# Fitting a helical minibinder to the loops of a serine hydrolase

The site on this target, a serine hydrolase domain-containing protein from Nectriaceae, is made mostly of loops, where aromatic rings and prolines lie among charged side chains and backbone groups. The chemical problem is to cover the nonpolar surface while leaving polar groups a partner or access to water. The binder is a 74-residue helical miniprotein.

Target sequence: MVPSQQDIFCSSRHIDCILPDESLLLPRLLCLHGGGTNALIFHAQCRAIRARLDKTFRFVFINAPYFSHPGPDVESVYAEWIPFRSWKRPGYAFDNDSSQFSFTDEEEIEKIDQCLATAMNRDDEAGGRGPWVGLLGFSQGANMAASLLRRQQTRKKDAQLRAPTAAVLEANFRFAVLMAGCGPLLWMRYDVTGDELEREKYERLYLPTLHVHGLRDEKIAKHRELVQFCRADTARVLEWDGDHRIPIKSADVAKLVDGIILTAKETGVFLK

Starting binder sequence: SKERSFAELSIKVFEEYGDHDDPEFRKLLAEMKAAFAAGDYKQALSVFYEIEALGLSPAVEAGLEEAAEEVQAM

Modelled complex:
Amino acid sequence: MVPSQQDIFCSSRHIDCILPDESLLLPRLLCLHGGGTNALIFHAQCRAIRARLDKTFRFVFINAPYFSHPGPDVESVYAEWIPFRSWKRPGYAFDNDSSQFSFTDEEEIEKIDQCLATAMNRDDEAGGRGPWVGLLGFSQGANMAASLLRRQQTRKKDAQLRAPTAAVLEANFRFAVLMAGCGPLLWMRYDVTGDELEREKYERLYLPTLHVHGLRDEKIAKHRELVQFCRADTARVLEWDGDHRIPIKSADVAKLVDGIILTAKETGVFLK
Amino acid sequence: SKERSFAELSIKVFEEYGDHDDPEFRKLLAEMKAAFAAGDYKQALSVFYEIEALGLSPAVEAGLEEAAEEVQAM
Repeated sequence: MVPSQQDIFCSSRHIDCILPDESLLLPRLLCLHGGGTNALIFHAQCRAIRARLDKTFRFVFINAPYFSHPGPDVESVYAEWIPFRSWKRPGYAFDNDSSQFSFTDEEEIEKIDQCLATAMNRDDEAGGRGPWVGLLGFSQGANMAASLLRRQQTRKKDAQLRAPTAAVLEANFRFAVLMAGCGPLLWMRYDVTGDELEREKYERLYLPTLHVHGLRDEKIAKHRELVQFCRADTARVLEWDGDHRIPIKSADVAKLVDGIILTAKETGVFLK
Repeated sequence: SKERSFAELSIKVFEEYGDHDDPEFRKLLAEMKAAFAAGDYKQALSVFYEIEALGLSPAVEAGLEEAAEEVQAM
């Protein structure tokens, strides 16, 4: 049942929420911050994107489950925006040798999934009613977004695969925006045999993705390698004259916004 | 400062809900409290991350989430 379109009072703690929140019915993007930042920082970093898309999507910024030291250069601007968060547990030291995947244990997968479910349920409680249609991530958060979309792809291909936790299961993400992302992808499934993993290591992500690369980013080669884990006919690449940041200049943001809209449109997000 | 506030609230969470039967937890909490008492809030938070690396119970995690929300609302 669709909620009333009239003057819905926002239940947020902010004083300015006595005005109707017109985004409550918009399709929702789950926004995943970079390591050593947090939801508030990522919200600020996306200000130019949000200004152009706030009538198209509801942006939902969430905190990762672990506390962490600040990321590189975070303290120069965001020193007072503590505490900082990470998608990787403290003391994480090893990469797997997999060309596409890195692995972790069931406890960490469950912690990440519970974190996502809790945050998504909180937005429902705040009055959000639009469908969850996409993931938007920066750096470590882009790695997480790609990993979640890849897991969802496997479930769609094999309806007998074990479902994740209820909230994450019920979401049907259609695309991801991957800003400054790197692989390998986190293997977000447990109870998988070596035979299943062997077959999966050759399958690329076919759900639509938009990859955003700063040409002066020291990790540009790693960003381009992540594209290789995606099918060429579903991955869109936007490279801009910038470093390890989210675009804020009008010309760069316009191209990014166009890319986001085009990628979303391919998935039927705007069809009634 | 927000560093001081988060360190202080985290110490209270660890004191109330932490695993005080674990000798390493007791050692690290004592170090965190000593750094806090000395006014070295960055060092207190450095020790905080070592405590997190031990693994946190759900009760401690819930308390730290509340502490984080309070600090960010300041």

All structures and binding outcomes here are predictions from modeled complexes, not measurements. Each candidate makes one replacement in the binder and is compared with the current lead, initially the starting design.

## Candidate 1: K2Y

Binder K2, in helix 1, rests against target I82. What happens when an aromatic ring takes its place?

Prediction: The candidate is inferior by the score and is set aside. Y2 keeps the I82 contact and also reaches target E80. A positive side chain may suit that acidic neighborhood better, although K2 makes no salt bridge there.

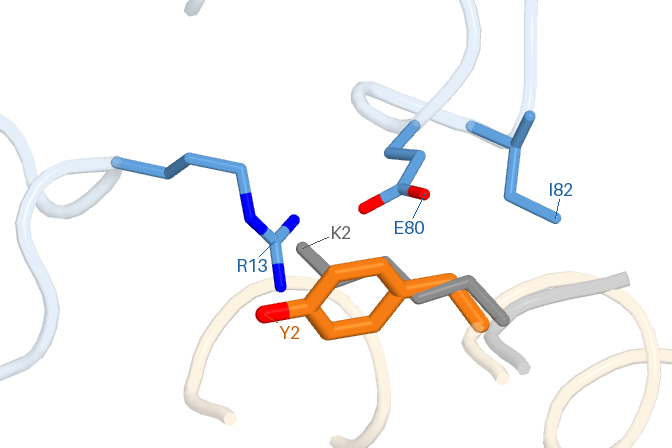
K2Y is shown with target R13, E80 and I82; in the close-ups, the old side chain is gray, the new one orange and target residues blue. Only one of the repeated predictions is pictured each time, with dashes for its possible hydrogen bonds; only those that persist from model to model count as bonds in the text.

## Candidate 2: F6K

Binder F6, also in helix 1, lies against target F67 and P83. How does lysine fare here?

Prediction: Binding is predicted to be far weaker, and the lead stays. The model finds no reliable placement for the binder, so new contacts cannot be read. Trading a ring for a charge probably removes important nonpolar packing.

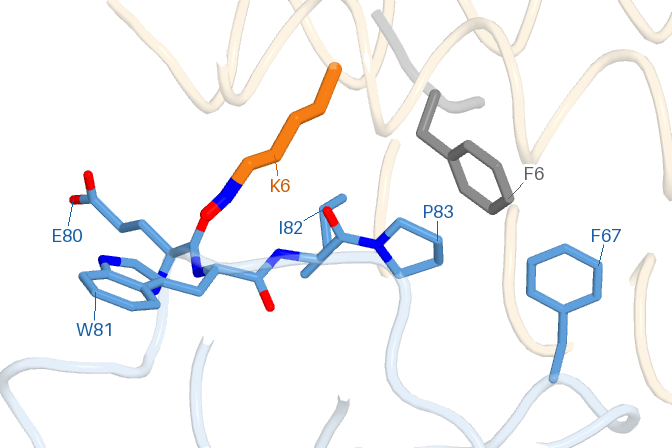
F6K is shown with target F67, E80, W81, I82 and P83.

## Candidate 3: V71I

Binder V71, in helix 4, only grazes target I82. What does one more carbon do?

Prediction: The two designs come out about level, so valine stays. I71 makes fuller contact with I82, but either small hydrophobic side chain seems adequate.

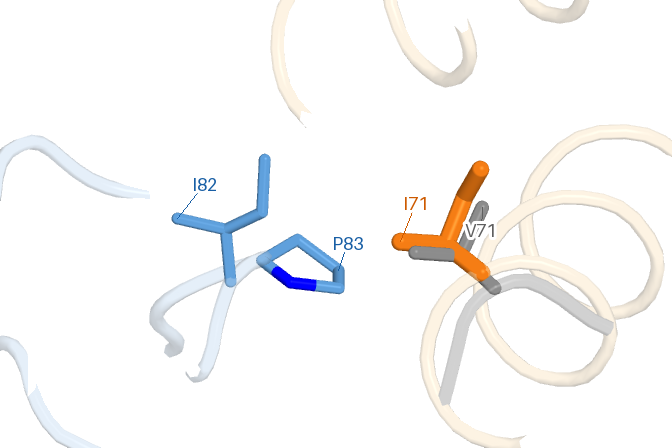
V71I is shown with target I82 and P83.

## Candidate 4: E69I

Binder E69, in helix 4, forms a salt bridge with target R122. What follows from replacing it with isoleucine?

Prediction: The score is essentially unchanged, and the lead is retained. I69 has no lasting contact with the target. The lost bridge apparently contributes little, as is common for ion pairs that compete with water.

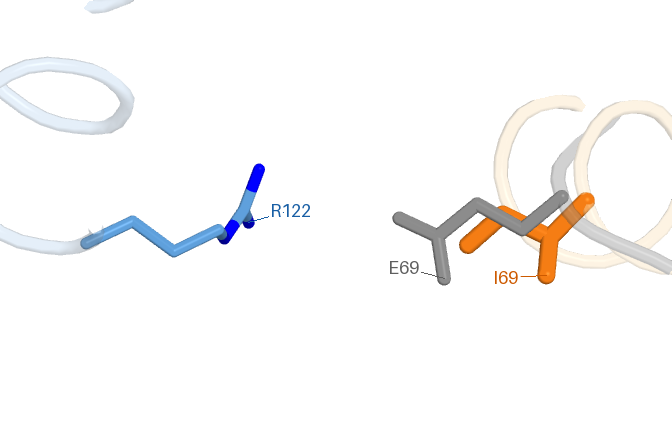
E69I is shown with target R122.

## Candidate 5: V71D

Binder V71 still brushes target I82. How does aspartate, similar in size but charged, compare?

Prediction: This candidate comes out far behind in the prediction and is dropped. D71 only skims target I82 and P83, neither of which offers its charge a partner. Since isoleucine is tolerated, the likely cost is a partly buried carboxylate, perhaps compounded by aspartate's poor fit in helices.

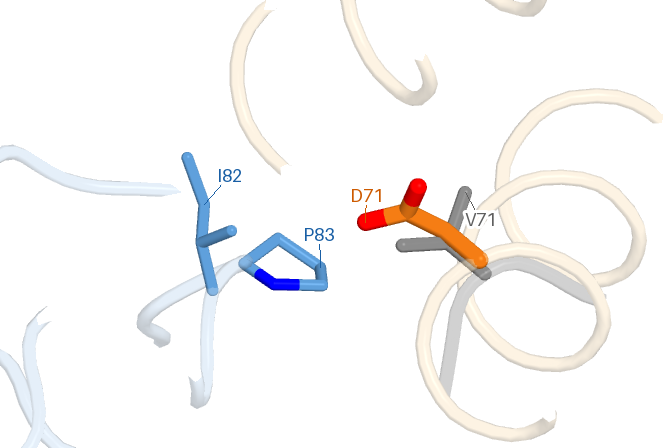
V71D is shown with target I82 and P83.

## Candidate 6: E65S

Binder E65, in helix 4, forms a salt bridge with target R85. What is the effect of a short, neutral serine?

Prediction: The replacement is computed to be unfavorable, so glutamate stays. S65 makes only faint contact with R85. This ion pair seems to matter more than the one at binder position 69, though serine's lower helix propensity may also contribute.

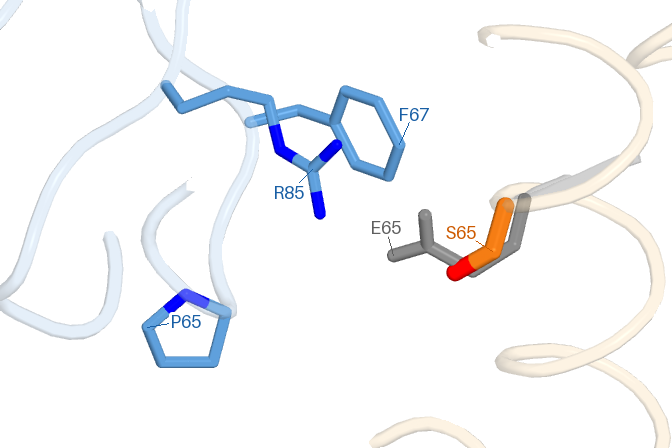
E65S is shown with target P65, F67 and R85.

## Candidate 7: F48L

Binder F48, in helix 3, sits against target F67. How does leucine compare with the ring?

Prediction: F48L is superior by the score and becomes the current lead. L48 also meets F67, so the contacts alone do not explain the gain. A smaller side chain may fit more easily among the other binder residues around that ring.

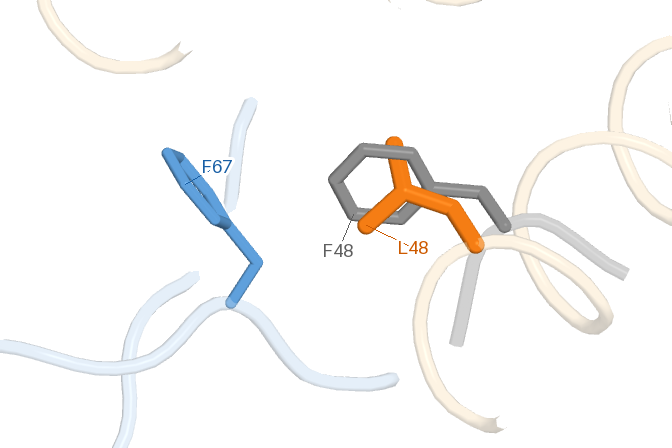
F48L is shown with target F67.

## Candidate 8: F6W

In the lead carrying F48L, binder F6 contacts target F67 and P83. What does the larger ring system of tryptophan do?

Prediction: The candidate is predicted to bind more tightly, and the lead now carries F48L+F6W. W6 touches the same partners, probably covering them more fully with its broad face. Together with the lysine result, this suggests a position suited to a large aromatic group.

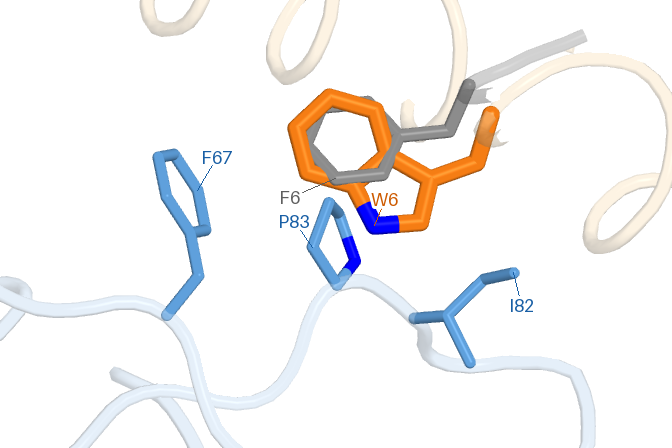
F6W is shown with target F67, I82 and P83.

## Candidate 9: E69L

Binder E69 still pairs with target R122. How does leucine, which favors helices more than isoleucine does, perform here?

Prediction: There is no appreciable change in the score, and E69 remains. L69 forms no persistent target contact. Both hydrophobic replacements give up the bridge without a clear penalty, suggesting that it is dispensable.

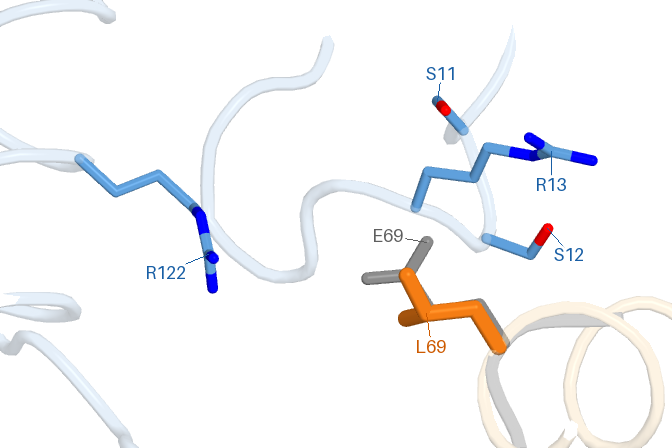
E69L is shown with target S11, S12, R13 and R122.

## Candidate 10: Y49K

Binder Y49, in helix 3, lies against target F67, S68, H69 and P90 and hydrogen-bonds to the S68 backbone. What happens with lysine, which is also long and has a polar tip?

Prediction: The replacement is computed to be strongly unfavorable and is not kept. K49 reaches H69 and P90 but loses F67, S68 and the hydrogen bond. Tyrosine probably suits this loop by combining a flat surface with a polar group, though this candidate cannot separate the two roles.

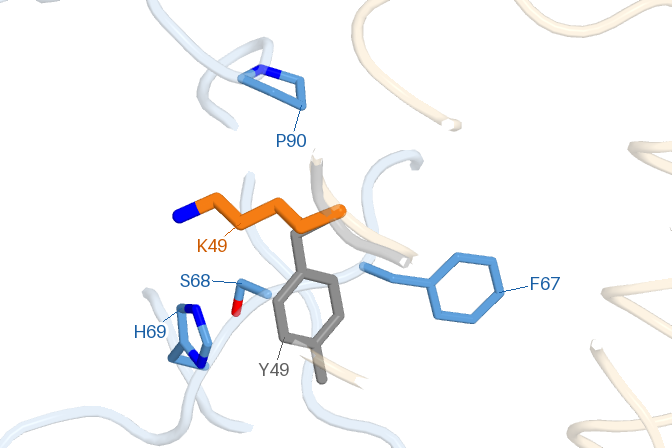
Y49K is shown with target F67, S68, H69 and P90.

## Candidate 11: Q72M

In the current lead, binder Q72 in helix 4 touches target P83. What does nonpolar methionine change?

Prediction: Neither design is clearly ahead, so glutamine stays. M72 contacts target L40 as well as P83. Glutamine also reaches L40 in the starting model, so methionine may offer little that is new.

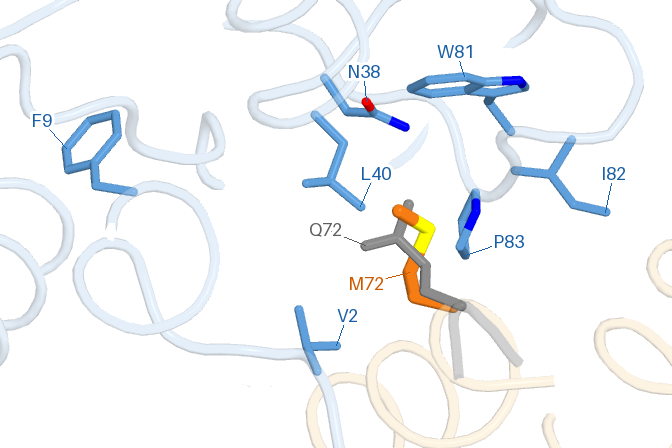
Q72M is shown with target V2, F9, N38, L40, W81, I82 and P83.

## Candidate 12: L54Q

Binder L54, in helix 3, has only glancing contact with target R89. How does polar glutamine fare?

Prediction: This candidate comes out ahead in the prediction, making F48L+F6W+L54Q the current lead. Q54 is just as marginal a neighbor of R89, so the contacts do not account for the result. Glutamine may simply be more comfortable at a position exposed to water.

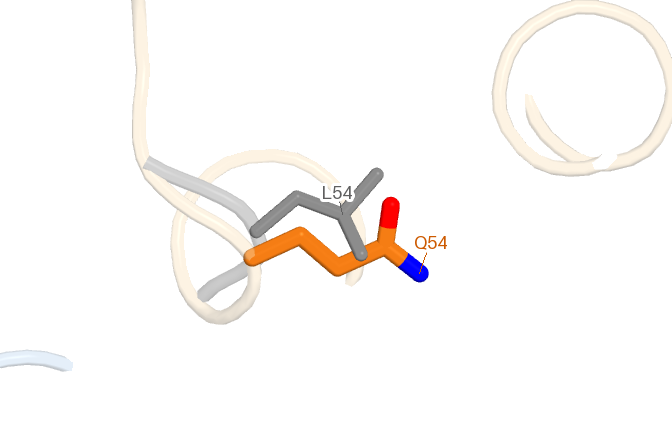
L54Q is shown alone, with no target residue near enough to be drawn.

## Candidate 13: A53W

Binder A53, in helix 3, sits against target P90. What follows when its methyl side chain gives way to tryptophan?

Prediction: Weaker binding is predicted, and alanine is retained. W53 contacts target P90 and G91 and adds a hydrogen bond to the P90 backbone. Those additions do not explain the decline; the bulk may strain the fit against the loop.

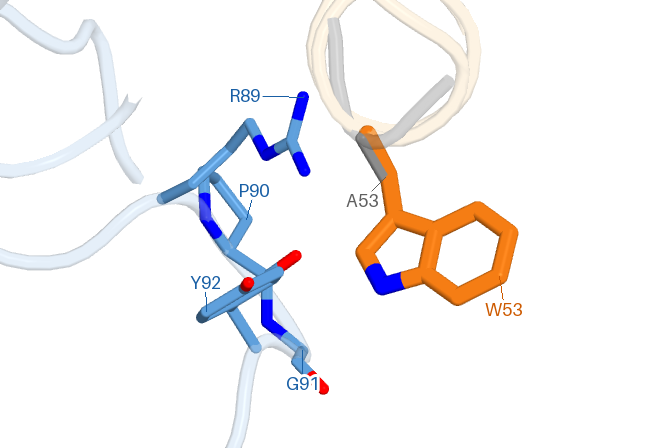
A53W is shown with target R89, P90, G91 and Y92.

## Candidate 14: L64F

Binder L64, in helix 4, presses against target F67. How does a second phenylalanine fare opposite the target's?

Prediction: The candidate is far inferior by the score, and the lead stands. The modeled binding arrangement is too uncertain to assign contacts. A plausible explanation is that the rigid ring cannot fit the space leucine occupies.

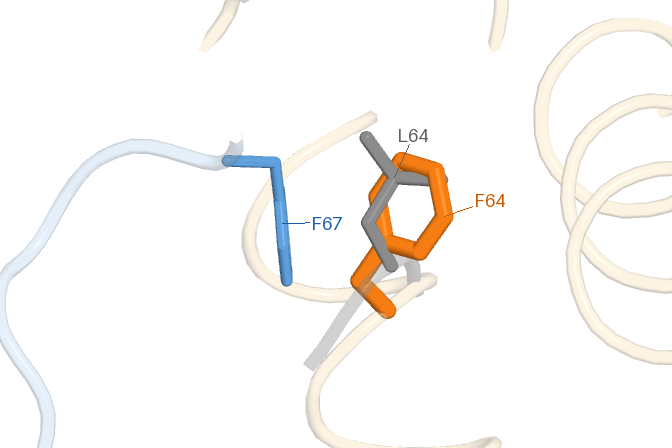
L64F is shown with target F67, with the candidate overlaid on the current lead's pose.

## Candidate 15: E52Q

Binder E52, in helix 3, touches target Y66, F67 and P90 and hydrogen-bonds to the F67 backbone. What does removing its charge while keeping its shape do?

Prediction: The outcome is roughly a tie, so E52 stays. Q52 keeps the hydrogen bond and the Y66 contact but no longer packs against F67 or P90, and binder A53 also loses P90. The backbone hydrogen bond may matter more than the charge.

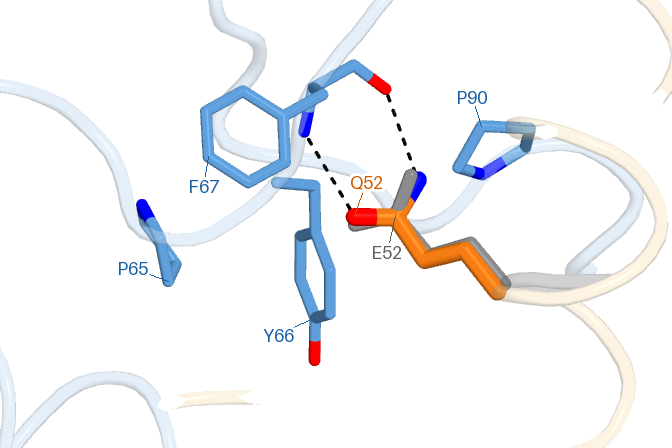
E52Q is shown with target P65, Y66, F67 and P90.

## The final design

The best design overall is F6W+F48L+L54Q. It is far superior to the start by the score, and its interface is modeled with confidence.

Final binder sequence: SKERSWAELSIKVFEEYGDHDDPEFRKLLAEMKAAFAAGDYKQALSVLYEIEAQGLSPAVEAGLEEAAEEVQAM

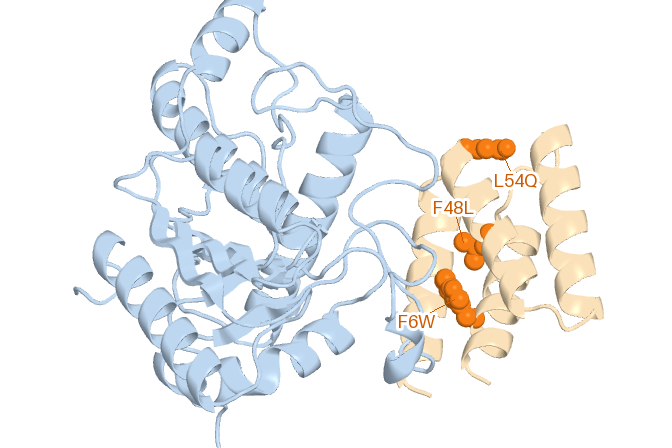
The final complex is shown with the target in pale blue, the binder in pale orange and the side chains that differ from the start as orange spheres.

## What this target wants

The predictions favor a close nonpolar fit around target F67, I82 and P83. Binder W6 touches all three in the final model, supported by L64, A68 and V71. A large aromatic suits position 6, leucine suits 64, and valine or isoleucine suits 71. Leucine is also preferred to phenylalanine at 48, although L48 is not among the final model's main contacts.

Along the target loops, the predictions favor binder Y49 with its hydrogen bond to the S68 backbone, glutamate or glutamine at 52 to bond with the F67 backbone, and a small residue at 53 beside P90. At the margins, lysine is preferred to tyrosine at binder position 2, and glutamine to leucine at 54.

Binder E65 appears worth keeping opposite target R85, whereas positions 69 and 72 tolerate the nonpolar replacements tried. The salt bridges from binder K42 to target E75 and from binder E61 to target K111 remain untested.

The predictions argue against lysine at binder positions 6 and 49, aspartate at 71, and bulky rings at 53 and 64. On this surface, extra contacts alone do not ensure tighter predicted binding.